# Side-chain swaps in a minibinder against a LysR family transcriptional regulator

Target, a LysR family regulator from Hyphomicrobiales (possibly one domain of it): MIETGKQLSRTIEIDDARAISFMGPELRVYSTPSILSDIEFACRDLLLTMLDEGMDSVGSHVALEHVGAAKLGQRAGVVVAVTEANKRRITFSASVTCGGRAIANASHVRTIVSVADLKARIGQL

Starting binder, 63 residues: SSAKEQFLQAIEDFMKEDPMVTFSKDLALAWFNEYVKNGGDPKELIERLKAYFEEMRKFMKNS

Predicted complex (target, then binder):
């Protein structure tokens, strides 16, 4: 069901919401939280290509090394891959680049869940 | 210690508290040098960095 080595690639435009503001207008660069979010969504979407209807996943762990800057208006390449699958626990690697430069790398863990079961548990709150 | 050293120390302190996210030294230096080159006050940068890290911790806790 889940294939180790399966990959997903996408291009992300670094828009206003993704760029940090705290260093002023001349240093609007791809923020760490946005990098994490984009990696998470890419990993989720990769899993969705391999999951049956009614199944999804939730994130439980991330480790990120932020190594480079990409500016507002530039486009980042995000590549994620399944590196390990152990029952419902799926581990990913992620690589983020911009113009051939490394921006970030990460590992991420997601747990496969039934959407119906998840909704039932949330409804009991 | 210099403002640059204090900036790098603030990043090191964050990584000790939140080891799931690391920043390369080269990235940190590039941030500092460009900010100062653009006329920014290094002491203000350190304060802004700490506030940014606080927001990042909240994001990671809620994710």
């Amino acid at each position: 069901m889940i294939e180790t080595g399966k990959q997903l690639s996408r291009t992300i435009e670094i828009d206003d919401a993704r760029a940090i503001s705290f260093m002023g207008p001349e240093l609007r660069v791809y923020s760490t939280p946005s990098i994490l979010s984009d990696i998470e969504f890419a990993c989720r979407d990769l899993l969705l290509t391999m999951l049956d209807e009614g199944m999804d996943s939730v994130g439980s762990h991330v480790a990120l090394e932020h190594v480079g800057a990409a500016k507002l208006g530039q486009r980042a390449g995000v590549v994620v891959a399944v590196t390990e699958a152990n029952k419902r626990r799926i581990t990913f690697s992620a690589s983020v680049t911009c113009g051939g430069r490394a921006i970030a790398n990460a590992s991420h863990v997601r747990t496969i869940v039934s959407v119906a079961d998840l909704k039932a548990r949330i409804g009991q709150l | 210690s210099s403002a640059k050293e204090q900036f790098l120390q603030a990043i090191e302190d964050f990584m000790k508290e939140d080891p799931m996210v690391t920043f390369s030294k080269d990235l940190a230096l590039a941030w500092f040098n460009e900010y100062v080159k653009n006329g920014g006050d290094p002491k203000e940068l350190i304060e802004r960095l700490k506030a940014y890290f606080e927001e990042m911790r909240k994001f990671m806790k809620n994710s």

The binder's strand pairs with the target's strand at Leu64 and His66. Its second and third helices cover a target loop bearing Phe22, Met23 and Leu27, and the third continues along the target helix at Thr32, Pro33 and Leu36. Every structure, gain, loss and neutral effect described here is a computational estimate, not a measurement.

Mutant 1. Arginine in place of Ser63 is predicted to make the binder hold the target more tightly. The terminal serine has no steady contact, whereas arginine reaches the target's Glu40, packs against it and forms a salt bridge. This mutant becomes the best design so far.

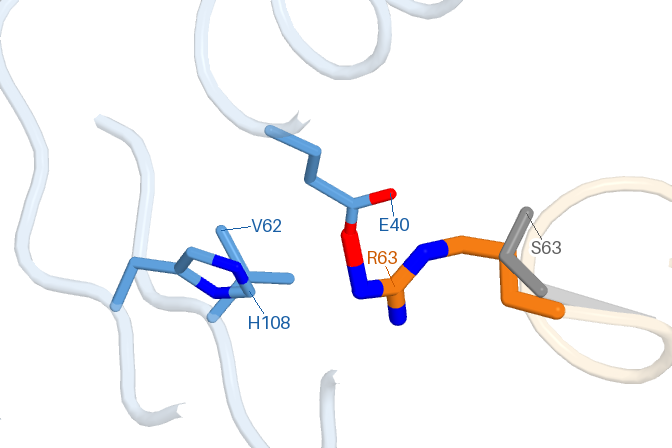
Arginine in place of Ser63, with the old side chain gray, the new one orange and the target's Glu40, Val62 and His108 blue. Here and below, any dashes link polar atoms that lie close in one sampled model; some don't hold up in repeat predictions, and the text doesn't count them.

Mutant 2. Carrying phenylalanine in place of Leu27, valine in place of Tyr52 and leucine in place of Phe59, the binder falls far behind in predicted binding. No reliable pose emerges. The original residues cover the target's His66 to Ala69, Phe22 and Leu36, respectively, so three packing sites change at once.

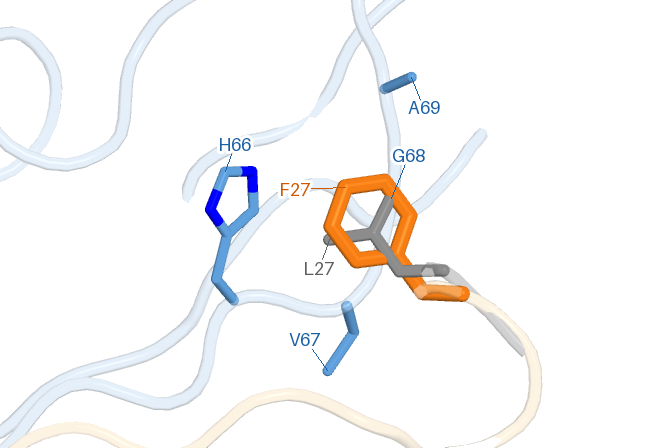
Phenylalanine at binder position 27, beside target residues His66 to Ala69.

Mutant 3. The binder bearing glutamine in place of Glu34, phenylalanine in place of Tyr35 and arginine in place of Leu49 is predicted to perform far worse. Its placement is uncertain. Burying a charge where Leu49 meets the target's Phe22 could be costly, though that swap is not isolated.

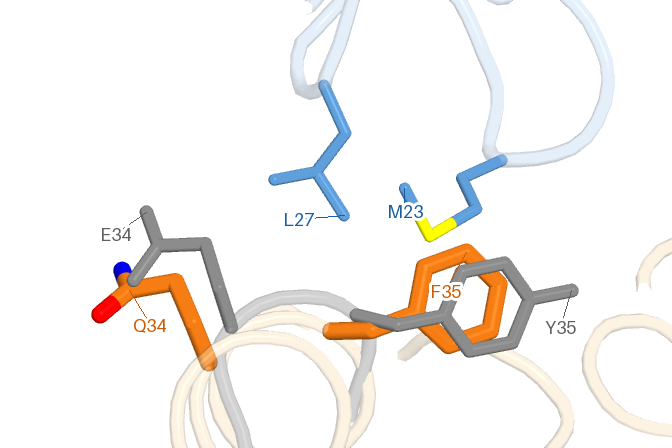
Phe35 and Gln34, overlaid on the earlier pose, with the target's Met23 and Leu27.

Mutant 4. With lysine in place of Arg63, the binder is expected to bind less readily. The salt bridge to the target's Glu40 survives but the packing is lost, suggesting that arginine's broad, flat end contributes more than charge. Arg63 stays.

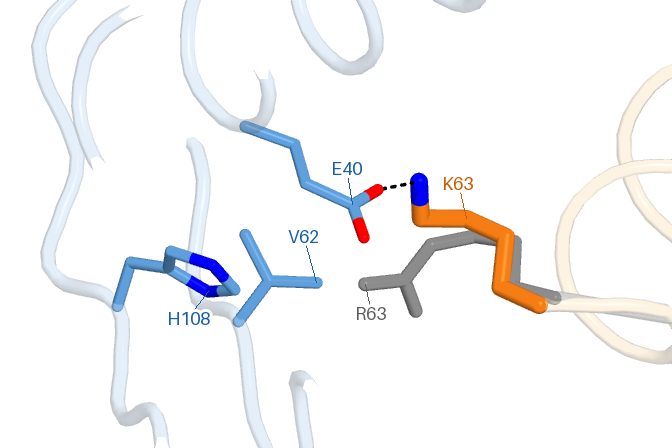
Lysine at binder position 63, with the target's Glu40, Val62 and His108.

Mutant 5. Phenylalanine in place of Trp31, leucine in place of Tyr52 and glutamine in place of Phe59 sharply reduce predicted binding. The complex cannot be modelled with confidence. All three swaps shrink aromatic side chains, plausibly leaving gaps over the target's Met23, Phe22 and Pro33.

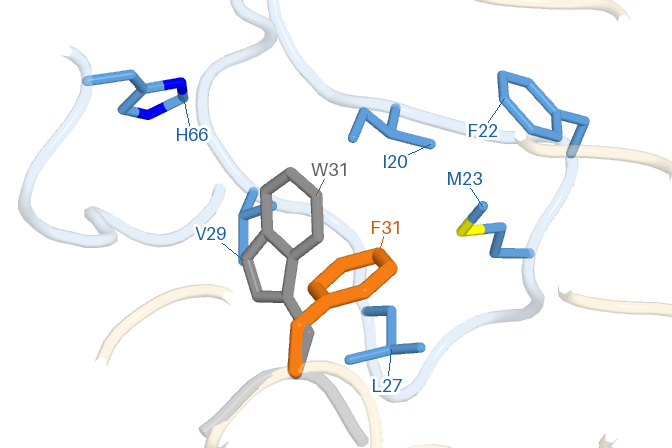
Phenylalanine at binder position 31, near the target's Ile20, Met23 and Val29.

Mutant 6. Phenylalanine in place of Leu27, with lysine in place of Arg63, gives a large loss in computed affinity. The ring still meets the target's His66 to Ala69, but binder Ser24 loses its hydrogen bond to the target's Val67 backbone, and binder Phe23 leaves the target's Thr32. Lysine alone costs less, so the ring probably adds to the loss.

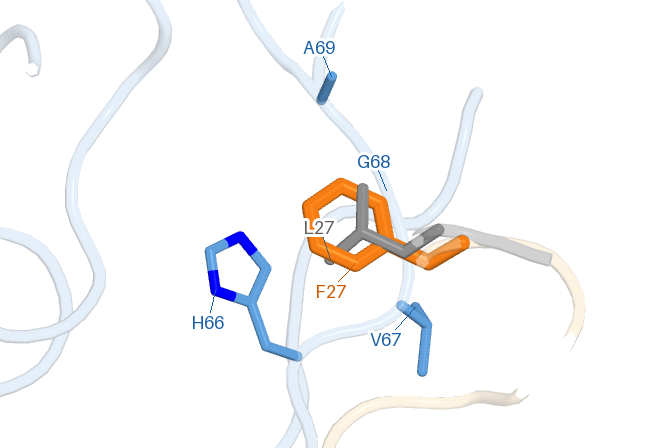
Phe27 of the binder, with the target's His66 to Ala69.

Mutant 7. Aspartate in place of Val21 and proline in place of Leu27 make the binder stick far less tightly in the prediction. No dependable pose is found. Aspartate brings charge near the target's Leu36 and Leu64, while proline may distort the binder's second helix.

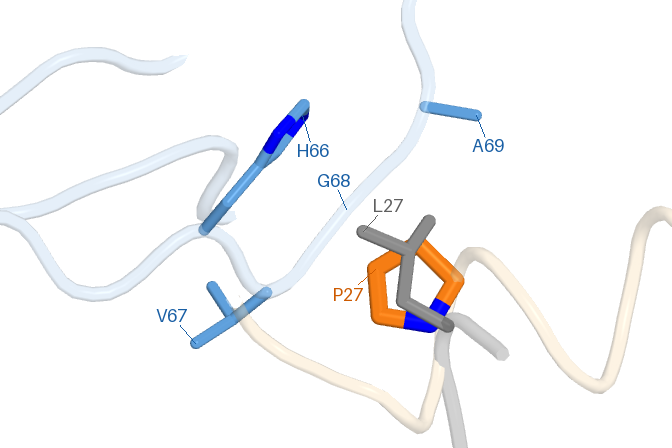
Proline at binder position 27, overlaid on the earlier pose, with the target's His66 to Ala69.

Mutant 8. A binder carrying glutamine in place of Leu27, valine in place of Trp31 and methionine in place of Phe59 is predicted to trail the best design so far by a wide margin. Val31 still touches the target's Met23, but Gln27 gives up the target's His66 and Ala69, and Met59 its Leu36. Binder Ser24 again loses its bond to the target's Val67. Thinner hydrophobic coverage is a likely cause.

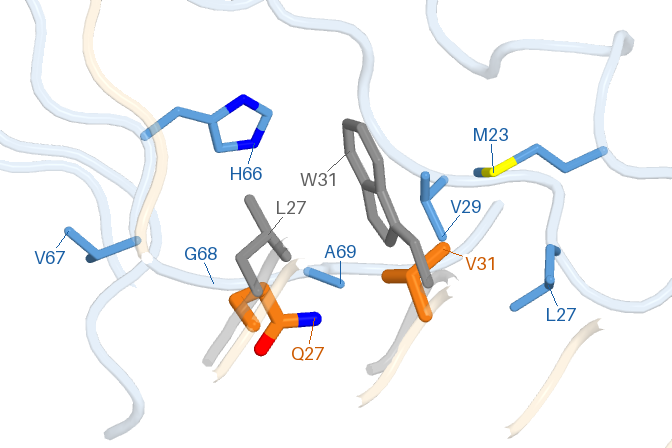
Gln27 and Val31 of the binder, with the target's Met23 and His66 to Ala69.

Mutant 9. The binder bearing isoleucine in place of Val21 and tryptophan in place of Tyr52 performs better in the prediction. Isoleucine packs against the target's Thr32, which valine only grazes. Tryptophan still covers the target's Ile20 and Phe22, but lacks tyrosine's contact with its Pro33 and hydrogen bond to its Thr32 backbone. Binder Leu45 also leaves the target's Phe22. Added nonpolar bulk may outweigh these losses, and both swaps are carried forward.

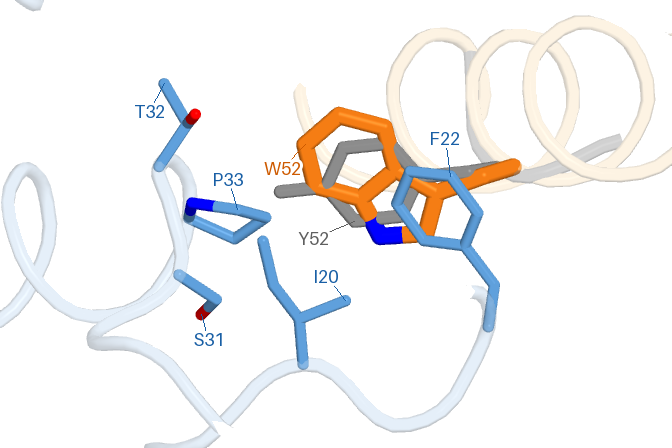
Tryptophan at binder position 52, with the target's Ile20, Phe22, Thr32 and Pro33.

Mutant 10. Given asparagine in place of Tyr35 and methionine in place of Phe59, the binder is expected to bind much less readily. Its position is unresolved. The swaps remove rings from the target's Met23 and Leu27 and from its Pro33 and Leu36, and either loss could matter.

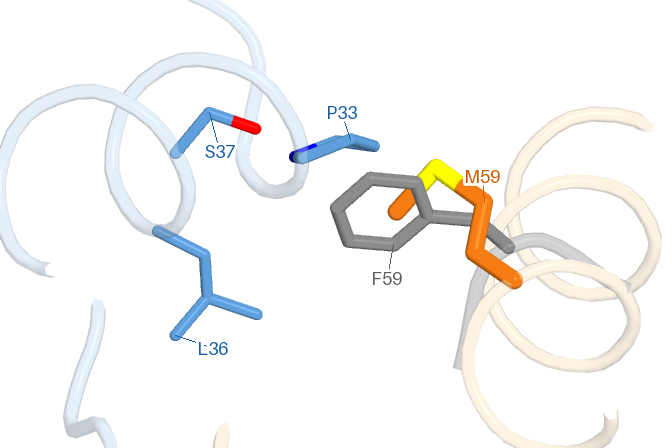
Methionine at binder position 59, overlaid on the earlier pose, with the target's Pro33, Leu36 and Ser37.

Mutant 11. Tyrosine in place of Leu27 greatly reduces predicted binding. Like phenylalanine, it keeps the contacts with the target's His66 to Ala69, while binder Ser24 loses its bond to the target's Val67 backbone. This single swap suggests that the site suits leucine's shape better than a ring.

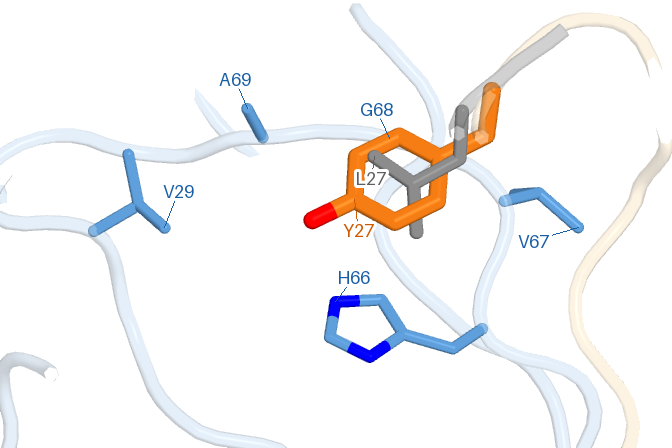
Tyrosine at binder position 27, with the target's Val29 and His66 to Ala69.

Mutant 12. Methionine in place of Leu49, with tyrosine in place of Trp52, brings a steep drop in computed affinity. Both still touch the target's Phe22, and tyrosine regains the bond to its Thr32 backbone, while binder Trp31 loses the target's Ile20. These modest changes do not explain so large a drop.

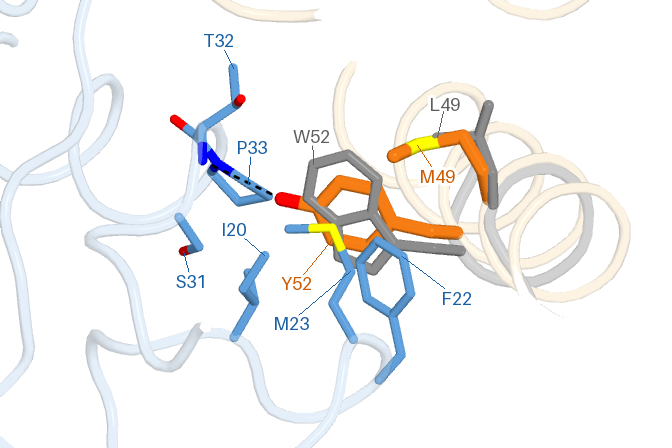
Tyr52 and Met49 of the binder, with the target's Ile20, Phe22 and Thr32.

Mutant 13. Glutamine in place of Glu34 and tyrosine in place of Phe59 leave the binder sticking about as tightly as before in the prediction. Glutamine still packs on the target's Leu27, so charge seems dispensable there. Tyrosine keeps the target's Pro33 but not its Leu36. Neither swap is retained.

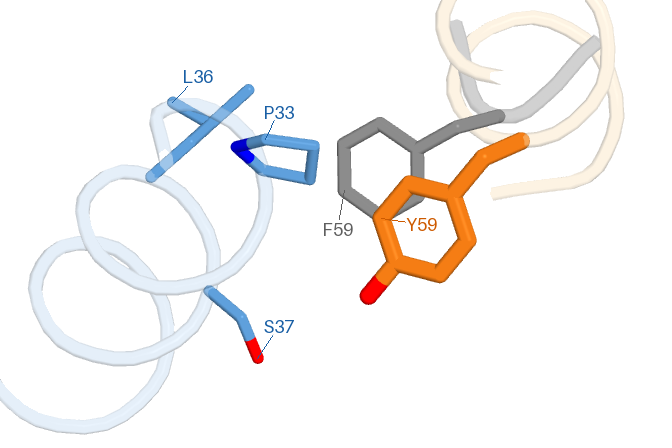
Tyrosine at binder position 59, with the target's Pro33, Leu36 and Ser37.

Mutant 14. Carrying methionine in place of Thr22, arginine in place of Trp31 and lysine in place of Arg48, the binder does far worse in predicted binding. No credible arrangement results. Arginine puts charge where tryptophan covers the target's Ile20 and Met23, and lysine may not reproduce Arg48's hydrogen bond to the target's Phe22 backbone.

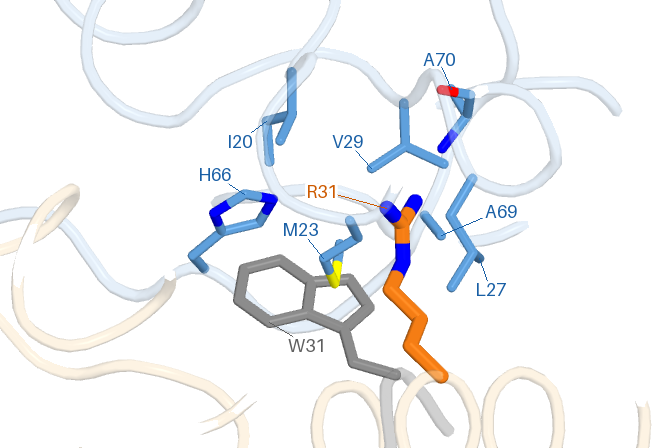
Arginine at binder position 31, overlaid on the earlier pose, near the target's Ile20 and Met23.

Mutant 15. The binder bearing arginine in place of Leu27 and isoleucine in place of Leu49 is predicted to perform much worse. The pose is too uncertain for contacts to be read. A long, charged side chain may fit poorly against the target's His66 to Ala69, and isoleucine's branching may disturb packing on its Phe22.

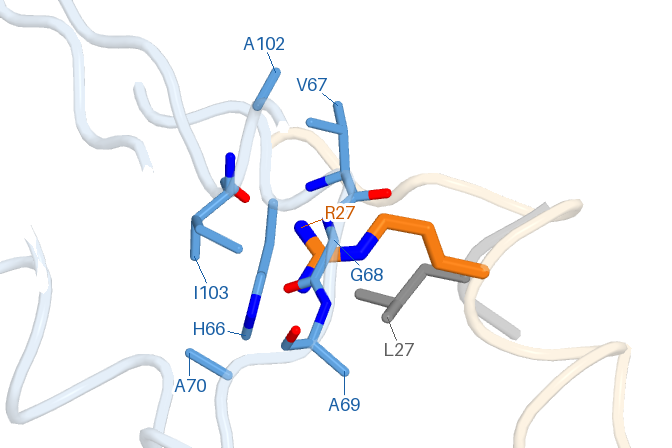
Arginine at binder position 27, overlaid on the earlier pose, with the target's His66 to Ala69.

Mutant 16. With asparagine in place of Ser24 and serines in place of Glu34 and Tyr35, the binder is expected to bind far less readily. It has no well-defined placement. The short serines probably uncover the target's Met23 and Leu27, while asparagine may crowd its Val67.

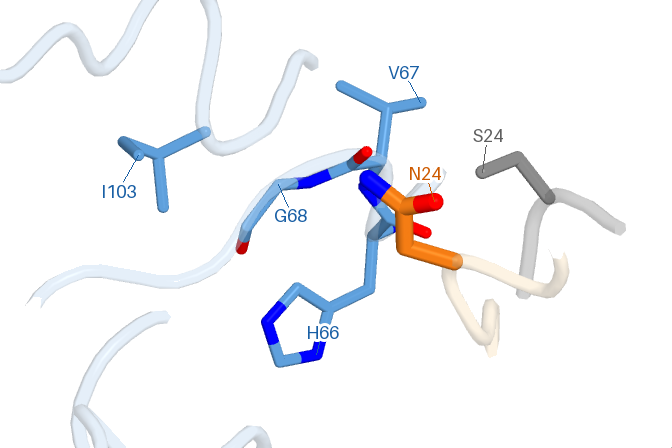
Asparagine at binder position 24, overlaid on the earlier pose, with the target's His66, Val67 and Gly68.

Mutant 17. Glycine in place of Met20, lysine in place of Thr22 and phenylalanine in place of Met56 boost predicted binding. Backbone pairing with the target's Leu64 and His66 persists, although glycine gives up contact with its His61. Lysine packs against the target's Glu65, where opposite charges may help, and phenylalanine sets a ring on its Thr32 and Pro33. The gain cannot be assigned to one swap, and all three are carried forward.

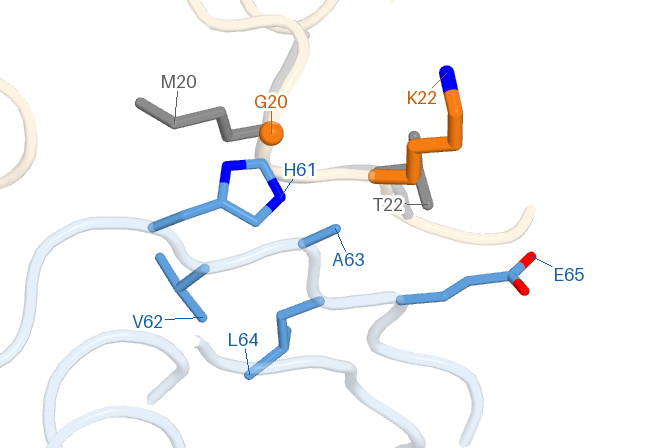
Lys22 and Gly20 of the binder, along the target's His61 to Glu65.

Mutant 18. Phenylalanine in place of Lys22, tyrosine in place of Glu34 and phenylalanine in place of Leu49 produce a large fall in computed affinity. No trustworthy complex is obtained. The positive charge beside the target's Glu65 disappears, and the added rings may crowd its Leu27 and Phe22.

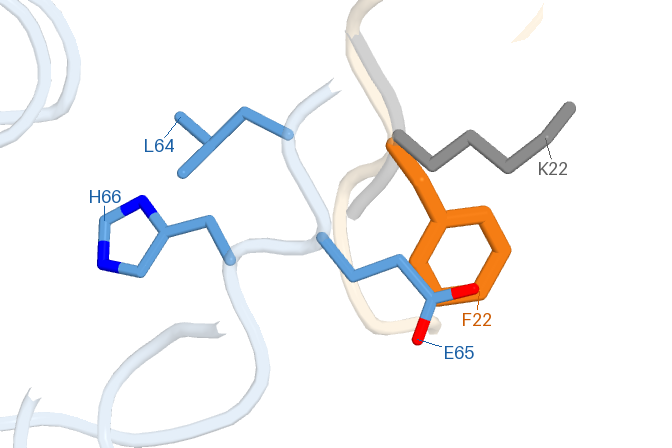
Phenylalanine at binder position 22, with the target's Leu64, Glu65 and His66.

Mutant 19. Leucine in place of Phe23 is predicted to make the binder hold the target less tightly. Leucine keeps the target's His66 but misses its Thr32, suggesting that the ring is needed to span both. New contacts from binder Ile21 to the target's Leu64, and from binder Trp31 to its Val29 and His66, do not compensate.

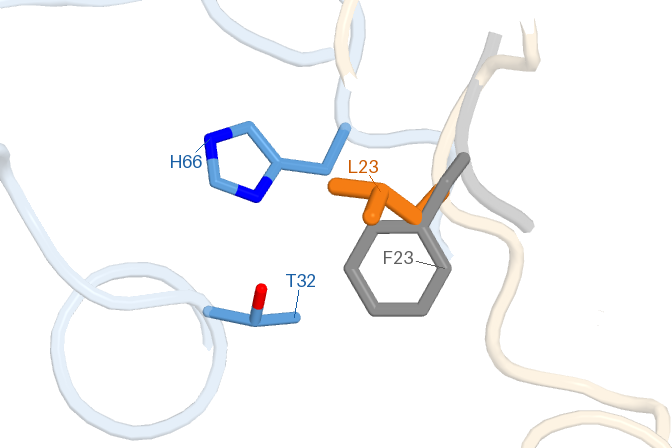
Leucine at binder position 23, with the target's Thr32 and His66.

The best design overall is mutant 17, which carries Gly20, Ile21, Lys22, Trp52, Phe56 and Arg63 and is predicted to bind far better than the starting binder.

Final binder: SSAKEQFLQAIEDFMKEDPGIKFSKDLALAWFNEYVKNGGDPKELIERLKAWFEEFRKFMKNR

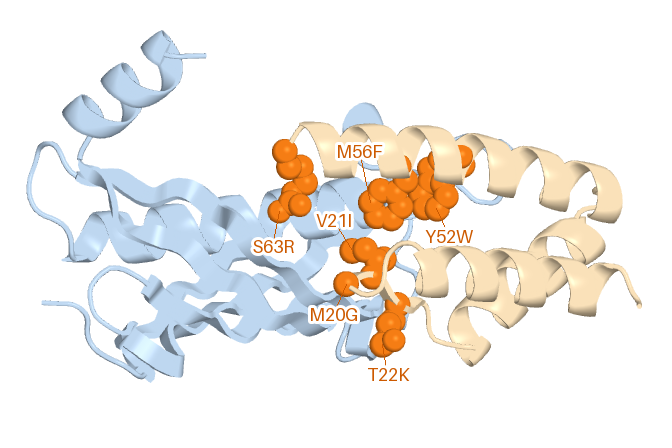
The final complex, with the target pale blue, the binder pale orange and side chains that differ from the start as orange spheres.

Against this target, the predictions favor a binder strand at positions 20 to 24 that pairs with the target's Leu64 and His66, with Phe23 spanning the target's Thr32 and His66. They favor leucine at binder position 27 against the target's His66 to Ala69, since every mutant with a ring, proline, glutamine or arginine there fares far worse. At the binder's end, arginine at 63 is preferred to lysine or serine opposite the target's Glu40.

The target's hydrophobic patch around Ile20, Phe22, Met23 and Pro33 appears to want large nonpolar partners, supplied by binder Trp31, Tyr35, Leu49, Trp52, Phe56 and an aromatic at 59. Binder Ile21 and Lys22 also belong to favored combinations. These preferences rest on combined swaps and are less certain individually, but the predictions argue against shrinking the aromatic side chains or introducing charge into that patch.